# Editing an antibody Fv against a bacterial aspartyl protease

The target was a bacterial aspartyl protease, possibly a single domain of it: MGMTYVHMKMGRSGNGTQMRTLKFLVDSGALYTVAPAKTLKSLGVKPHSTRVFTLANGETIKRNVGDALFSYQGQKGSSPVIFGEAGDSSLLGTVTLETLGFILDPLARELKTLPMTLVGLR

The starting heavy and light chains, each numbered sequentially, were: VH: EVQLVESGGNLVQPGGSLRLSCEVSGFTIKDYAMSWVRQAPGQGLEWLSIIFRSGETEYAESVKDRFTISRPDSKNTLYLQMNSLRAEDTGTYFCARDDETRGIDMDVWGQGTTVTVSS VL: DIQMTQSPSSLSASVGDRVTITCQASQDINRMLNWYQQKPGKAPKLLIYGASNLHTGVSSKFSGSGSGTHFTLTISSLQPEDIATYYCQQYLMLPYSFGGGTKVEIK

Backbone model:
């Protein structure tokens, strides 16, 4: 499957907060969204915790984690975001997608709304 | 063949209005994001506005509240409505296509149309 | 907002010279950088996208490198048809922003 990118607004949680439109690589293998730490800080997103990740070579890294407000095609929602450091890609993770009610269509290379159809429970 | 052609550039007085057009061929305009970029005489490039596939829009602060980008569904044409024009709006205006899904932004440009704002 | 700083602002080189143009971003843009060529009186033409990927139909004498905040465009062997102004542009975050340009001439 080819690469899929989306433009998505990101900002600090709260009403009327400043938002910036960033281009994210959609990564269905990533749980959490990664965005540049400097951008998150400039928007006023504050870290609330740190997570430890183990790299393929066995080394560990730490990254700050916060919560950011995301907006796409009229849908808004807050989700966890990892403060990316130099060399980290800007990735859109599954928690953010599902929070906004979207799923990746890899053939069309676009986000589609999740089906909300309730069909007979069988 | 993909082609973008701008038109509507003219000489106008400060405070005046002008509408630029960008006719596209070789693709369906609504399947891409579209941007306007300008270049003052002898100067560099300045991004002005974008309309995304979703129809959402964004503007540079220098033109926010004065310029309006639009893309009527019944036409294969991008528009830029420019109001309250100033001398610093003088320049060549380009439209450009963004391939949102491939991440190749501004991959095709028009030839430009010239706007002159002077008393 | 992300500021893009290009250097040099102009350069003169001989036919056949290897030319390197640099671009620096005010914050980490990963590899989200394009290079454009603009010949006098013409629209910009995309050369390189994603810092290092050659756009369709562009000569392999152009190459791009870098990530993060420092990027380069290289012309392996300068020819008269390469006389132009070259621009870098970031596309990580709106507003999109361009470098100030590098005017390339033949001495």
């Amino acid at each position: 499957m080819g690469m899929t990118y989306v433009h998505m607004k990101m900002g600090r949680s709260g009403n009327g907060t400043q938002m910036r439109t960033l281009k994210f690589l959609v990564d269905s293998g990533a749980l959490y969204t990664v965005a540049p730490a400097k951008t998150l800080k400039s928007l006023g997103v504050k870290p609330h915790s740190t997570r430890v990740f183990t790299l393929a070579n066995g080394e560990t890294i730490k990254r700050n984690v916060g919560d950011a407000l995301f907006s796409y095609q009229g849908q808004k929602g807050s989700s966890p975001v990892i403060f990316g450091e130099a060399g980290d890609s800007s990735l859109l993770g599954t928690v953010t997608l599902e929070t906004l009610g979207f799923i990746l269509d890899p053939l069309a290379r676009e986000l589609k709304t999740l089906p909300m159809t309730l069909v007979g429970l069988r | 063949e993909v082609q973008l052609v701008e038109s509507g550039g003219n000489l106008v007085q400060p405070g005046g209005s002008l509408r630029l057009s960008c006719e596209v061929s070789g693709f369906t305009i609504k399947d891409y994001a579209m941007s306007w970029v300008r270049q003052a005489p002898g100067q560099g490039l300045e991004w002005l506005s974008i309309i995304f596939r979703s129809g959402e829009t964004e503007y540079a602060e220098s033109v926010k509240d004065r310029f309006t980008i639009s893309r009527p569904d019944s036409k294969n044409t991008l528009y830029l409505q420019m109001n309250s024009l100033r001398a610093e709006d003088t320049g060549t205006y380009f439209c450009a296509r963004d391939d949102e899904t491939r991440g190749i932004d501004m991959d095709v440009w028009g030839q430009g149309t010239t706007v002159t704002v002077s008393s | 907002d992300i500021q893009m700083t290009q250097s040099p602002s102009s350069l003169s080189a001989s036919v056949g010279d290897r030319v390197t143009i640099t671009c620096q971003a005010s914050q980490d843009i990963n590899r989200m950088l394009n290079w454009y060529q603009q010949k006098p009186g013409k629209a910009p033409k995309l050369l390189i996208y994603g810092a290092s990927n050659l756009h369709t139909g562009v000569s392999s004498k152009f190459s791009g490198s870098g990530s993060g905040t420092h990027f380069t465009l290289t012309i392996s062997s300068l020819q008269p048809e390469d006389i132009a102004t070259y621009y870098c542009q970031q596309y990580l975050m709106l507003p999109y922003s361009f470098g100030g340009g590098t005017k390339v001439e033949i001495k």

Every structure here, and every rise, fall or lack of change in affinity, was a computational estimate rather than a measurement.

## The target strands around K23 and H7

The first trial was light L92Y, and predicted affinity fell sharply. Light L92, in CDR-L3, had formed a backbone-to-backbone hydrogen bond with target K23. With tyrosine there, the Fv could not be placed reliably on the target. We can only infer a cause, but the larger ring may not have fitted where the two backbones lay so close together.

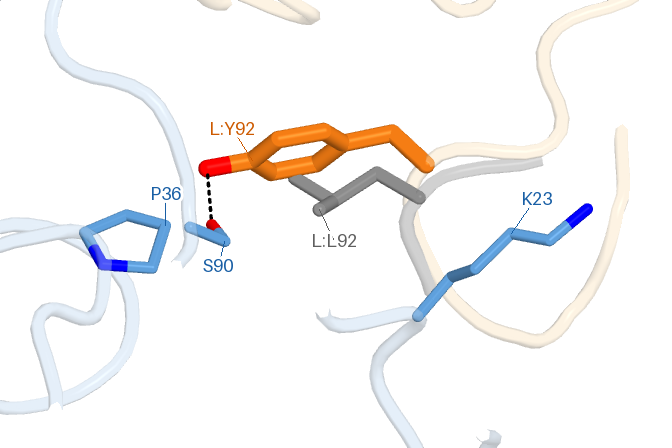
Light L92Y is shown near target K23, P36 and S90, with the old side chain in gray, the new one in orange and target residues in blue. The close-ups each come from a single predicted structure, whose polar contacts are dashed; the text follows the consensus of the predictions, so the two can differ.

Heavy F52Y was predicted to be beneficial. In this CDR-H2 position, both rings packed against target H7. The differences lay nearby: heavy R53 gained a hydrogen bond to the backbone of target A108, and heavy E58 came to rest against target T21. The added hydroxyl had no evident partner on the target, so it may have helped indirectly, by settling the loop. This design became the current lead.

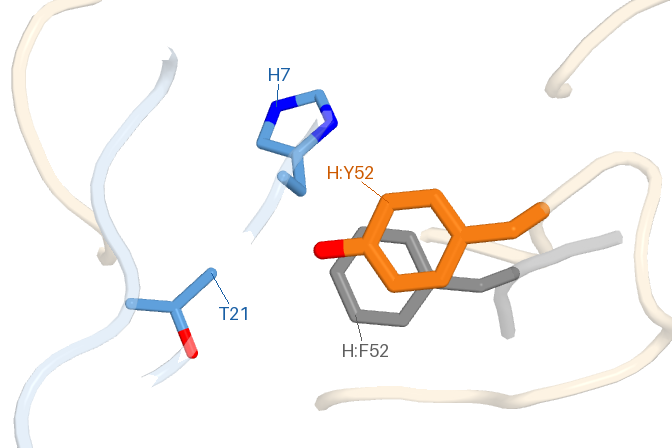
Heavy F52Y is shown with target H7 and T21.

With heavy E56R, further along CDR-H2, predicted affinity fell steeply. The glutamate had lain against target Q73, whereas the arginine hydrogen-bonded to the backbone of target H7. That new bond evidently did not compensate, perhaps because a longer, positive side chain suited this spot poorly. The current lead kept its glutamate.

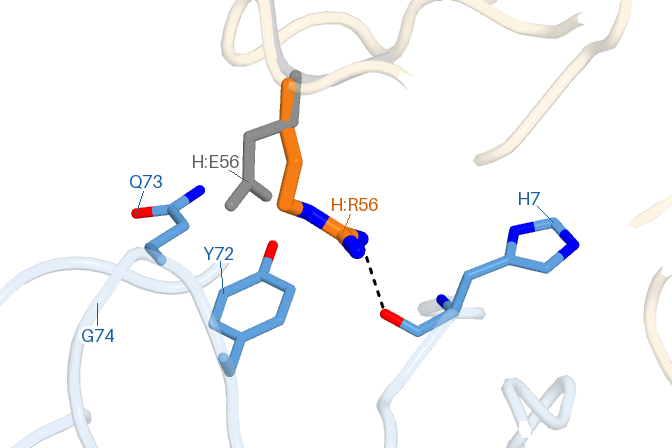
Heavy E56R is shown with target H7, Y72, Q73 and G74.

## The heavy and light CDR3 loops

Heavy R102V was predicted to be neutral. The CDR-H3 arginine had only grazed target Y5, and valine did no more than brush target M3 and Y5. Heavy R53 lost its bond to target A108 at no apparent cost. Neither side chain at heavy 102 seemed to contribute much, and the edit was dropped.

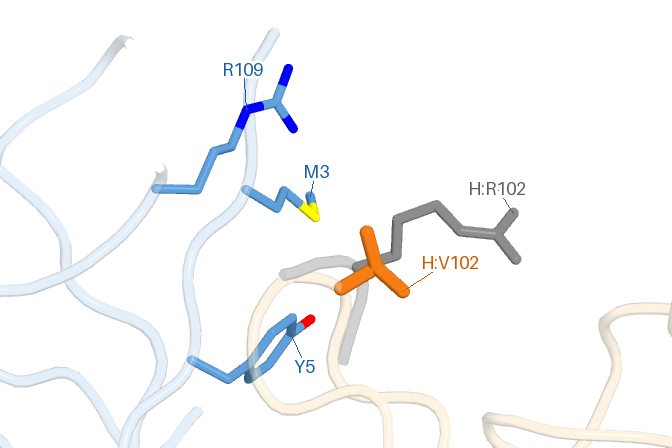
Heavy R102V is shown with target M3, Y5 and R109.

Next came light L94I, which left predicted affinity about level. Like leucine, isoleucine packed against target T21 and shared a backbone hydrogen bond with it. Heavy E100 gained contact with target H7, while heavy R53 lost its bonds to the target backbone and heavy E56 left target Q73. Either aliphatic shape appeared to serve, and leucine stayed.

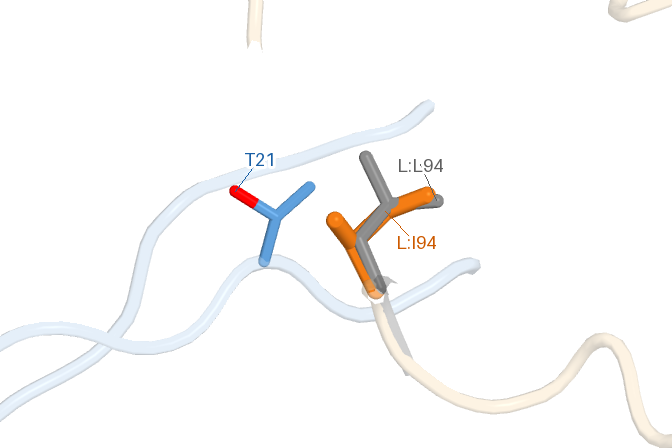
Light L94I is shown beside target T21.

The neighboring edit, light P95R, was predicted to be deleterious. Proline had made only glancing contact with target R20, and arginine found no lasting partner. Heavy R53 again lost its bond to target A108. These contacts explained little. Proline restricts the backbone, so it may have been holding CDR-L3 in shape, and a positive charge near target R20 may also have been unwelcome. The current lead was unchanged.

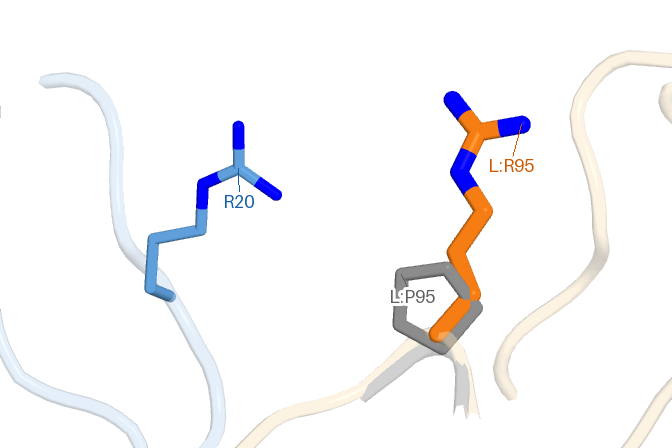
Light P95R is shown beside target R20.

Predicted affinity fell with light L94D. The aspartate hydrogen-bonded to the backbone of target T21, and its own backbone bonded to target R20, but leucine's packing and backbone pairing with T21 were gone. Heavy Y52 replaced heavy E58 against that threonine, among other heavy-chain shifts. Since isoleucine had been tolerated, the likely lesson was that this position needed a nonpolar side chain against target T21. Aspartate was not kept.

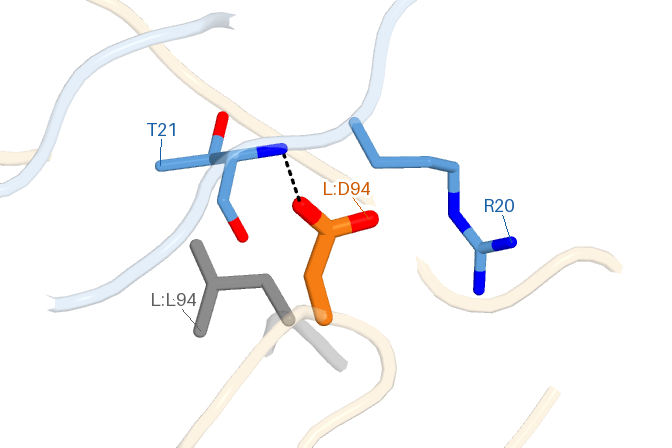
Light L94D is shown with target R20 and T21.

## The heavy chain near target R109 and Q73

Heavy R102N made no real difference to predicted affinity. Where arginine had skimmed target Y5, asparagine hydrogen-bonded to target R109. Heavy T101 also paired with the backbone of target Y5, and light D28 bonded to that of target G87, while heavy R53 lost its bonds to the backbone of target A108 and R109. Gains and losses may have canceled, and the edit was set aside.

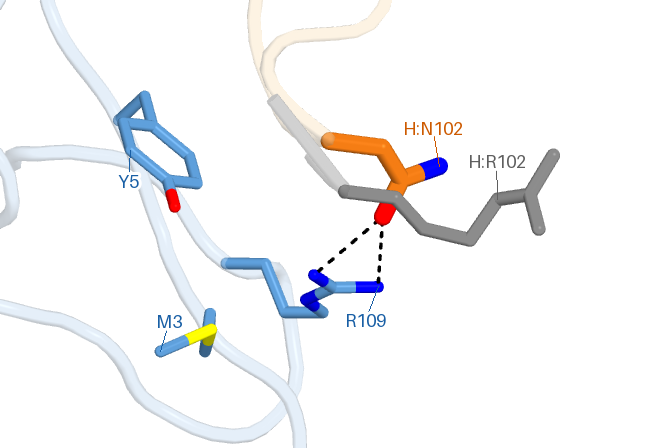
Heavy R102N is shown with target M3, Y5 and R109.

In CDR-H2, heavy S54N was predicted to be neutral. Serine had just reached target Q73, and the larger asparagine packed against it. Again light D28 gained its bond to target G87 and heavy R53 lost its bonds to the target backbone. Fuller contact with a flexible polar side chain apparently offered little, so serine remained.

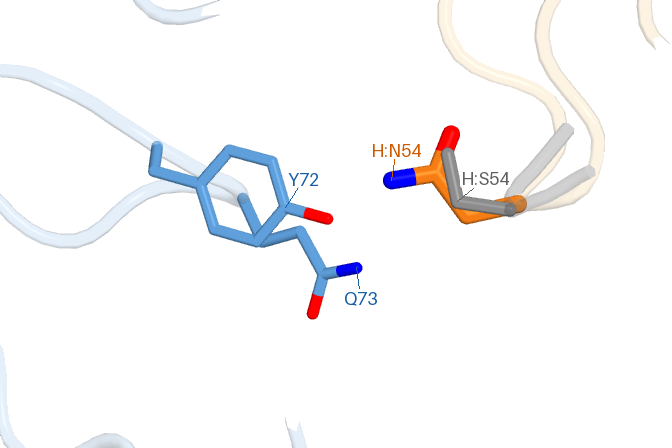
Heavy S54N is shown with target Y72 and Q73.

The trial of heavy R102Y left predicted affinity essentially where it was. Tyrosine both packed against target R109 and hydrogen-bonded to it, a closer engagement than arginine's light touch on target Y5. Heavy T101 paired with the Y5 backbone, and heavy R53 let go of target A108. With valine, asparagine and tyrosine all comparable to arginine, heavy 102 looked permissive, and the current lead stood.

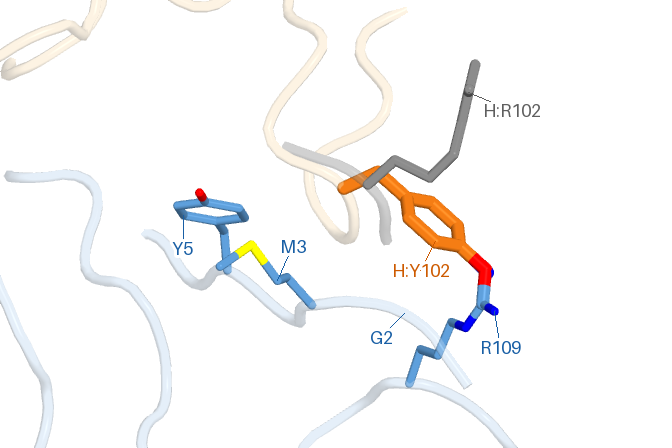
Heavy R102Y is shown with target G2, M3, Y5 and R109.

Predicted affinity rose with heavy R53K. The CDR-H2 arginine had hydrogen-bonded to the backbone of target A108 and R109, yet lysine held no consistent contact in this comparison. Meanwhile, heavy T101 gained the backbone pairing with target Y5, and heavy R102 came close to the like-charged target R109. The slimmer lysine may have let CDR-H3 settle, but that pairing had also appeared in neutral trials, so the contacts did not fully explain the gain. Now carrying heavy F52Y and R53K, this design became the current lead.

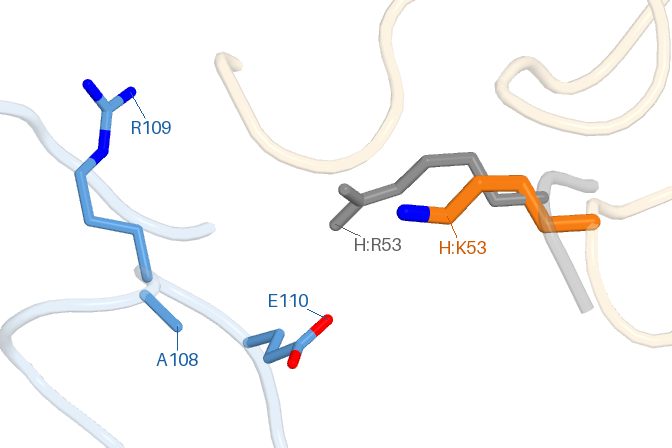
Heavy R53K is shown with target A108, R109 and E110.

## The light-chain loops

Light M93Q was predicted to be neutral. Glutamine preserved methionine's packing against target R20 and L22, and its amide added a hydrogen bond to target T39. A polar group must give up water to make such a bond, which may be why there was no net benefit. Methionine was retained.

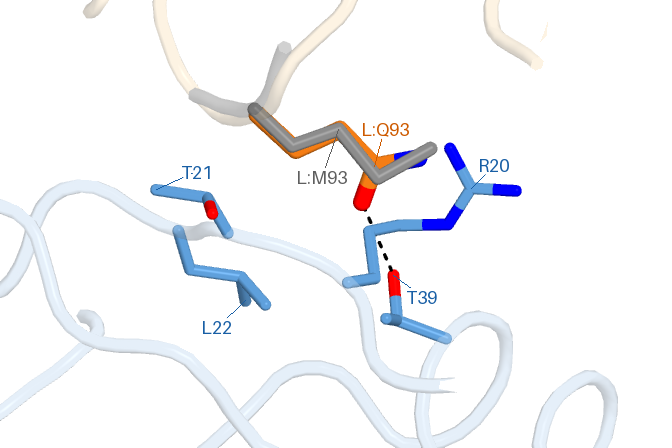
Light M93Q is shown with target R20, T21, L22 and T39.

Light L94I was then tried on the updated lead, and predicted affinity held steady. Both residues packed against target T21 and made backbone hydrogen bonds with target R20 and T21. Heavy E100 gained packing on target H7, while heavy E58 lost its packing on target T21. The two isomers again seemed interchangeable, and leucine stayed.

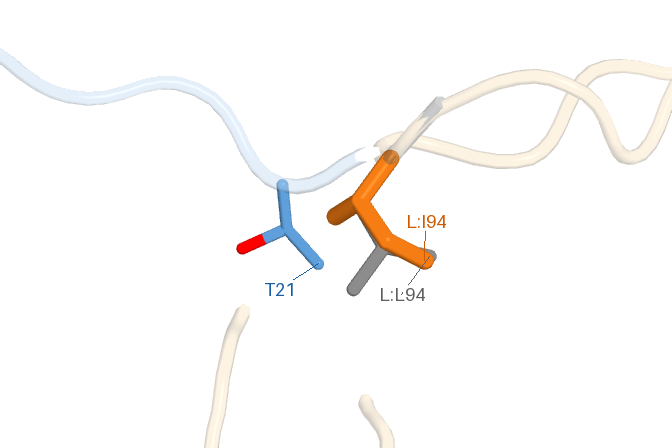
Light L94I, made on the updated lead, is shown beside target T21.

In CDR-L1, light D28M was predicted to be strongly deleterious. Aspartate had hydrogen-bonded to the backbone of target G87, and methionine instead packed against target A86. Light N30 also lost its bond to G87. The disturbance reached CDR-H3, where heavy T101 lost its pairing with target Y5 and heavy R102 moved away from target R109. This suggested that the aspartate helped position the whole Fv, a job that nonpolar packing could not take over. The edit was discarded.

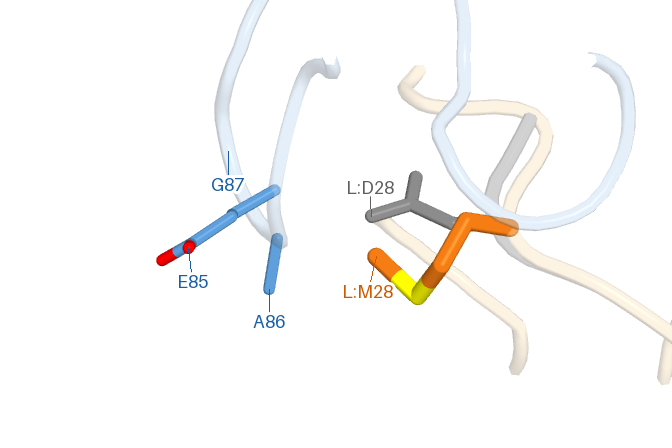
Light D28M is shown with target E85, A86 and G87.

## CDR-H3 along the target strand bearing Y5

Heavy T101P raised predicted affinity. Proline kept both the backbone hydrogen bond with target Y5 and the packing against target R109. Because proline has no amide hydrogen, that bond presumably used its carbonyl. Next door, heavy E100 gained packing on target H7 and a hydrogen bond to its backbone. The ring may have stiffened the loop in a shape that suited this strand. The edit joined heavy F52Y and R53K in the current lead.

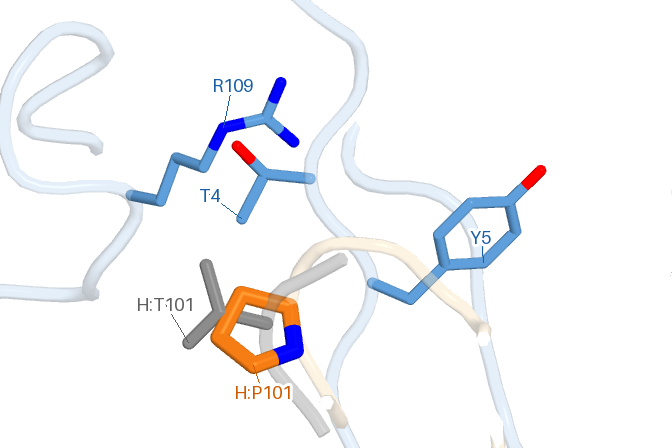
Heavy T101P is shown with target T4, Y5 and R109.

For heavy I104T, the predicted effect was neutral. Isoleucine had only skirted target K23, and the smaller, more polar threonine made no persistent contact. Little seemed to depend on this side chain, and isoleucine was kept.

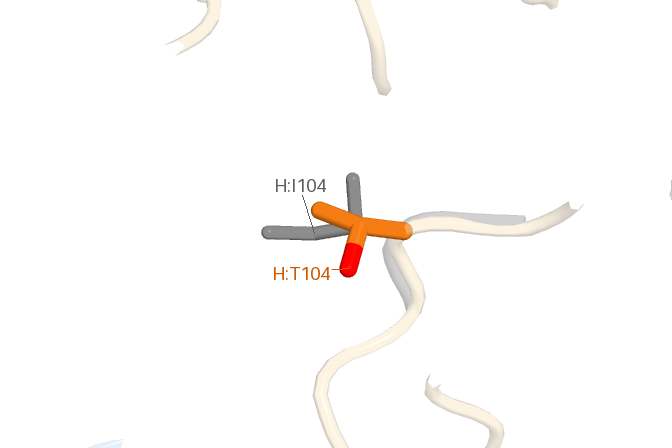
Heavy I104T is shown with no target residue close enough to be drawn.

## The interface as a whole

The best design carried heavy F52Y, R53K and T101P with an unchanged light chain, and its predicted affinity was far above that of the start.

Its sequences were: VH: EVQLVESGGNLVQPGGSLRLSCEVSGFTIKDYAMSWVRQAPGQGLEWLSIIYKSGETEYAESVKDRFTISRPDSKNTLYLQMNSLRAEDTGTYFCARDDEPRGIDMDVWGQGTTVTVSS VL: DIQMTQSPSSLSASVGDRVTITCQASQDINRMLNWYQQKPGKAPKLLIYGASNLHTGVSSKFSGSGSGTHFTLTISSLQPEDIATYYCQQYLMLPYSFGGGTKVEIK

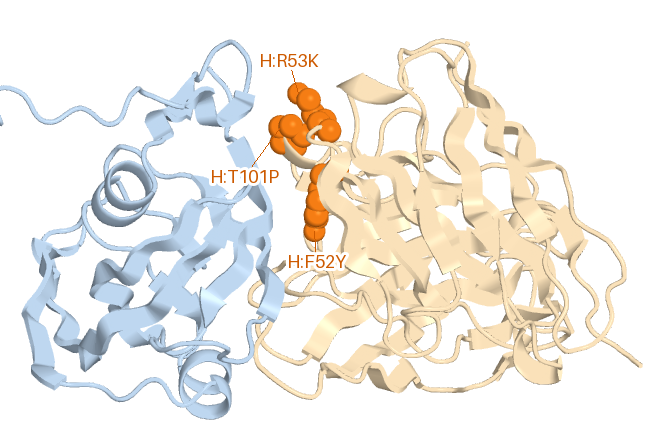
The whole final complex is shown with the target in pale blue, the binder in pale orange and the side chains that differ from the start as orange spheres.

In this confidently modeled complex, the interface rested on backbone pairing with two target strands. Light L92 and L94 paired with target K23 and T21, and heavy P101 paired with target Y5. Target H7 was surrounded by heavy Y52, heavy E100 and light Y96. Salt bridges joined heavy D105 to target K23, light D1 to target R20 and, in this model, heavy K53 to target E110. Only the last of these was probed by an edit.

On the heavy chain, the predictions favored tyrosine at 52 against target H7, lysine over arginine at 53, and a rigid proline at 101. On the light chain, they favored leucine at 92, leucine or isoleucine at 94 against target T21, proline at 95, and a hydrogen-bonding aspartate at 28 facing the backbone of target G87. Heavy 54, 102 and 104 and light 93 tolerated the substitutions tried, but extra contacts there brought no predicted gain.

The predictions argued against a bulky ring at light 92, an acid at light 94, arginine at light 95 or heavy 56, and methionine at light 28. Overall, they favored edits that preserved the backbone pairing and appeared to settle the loops around it.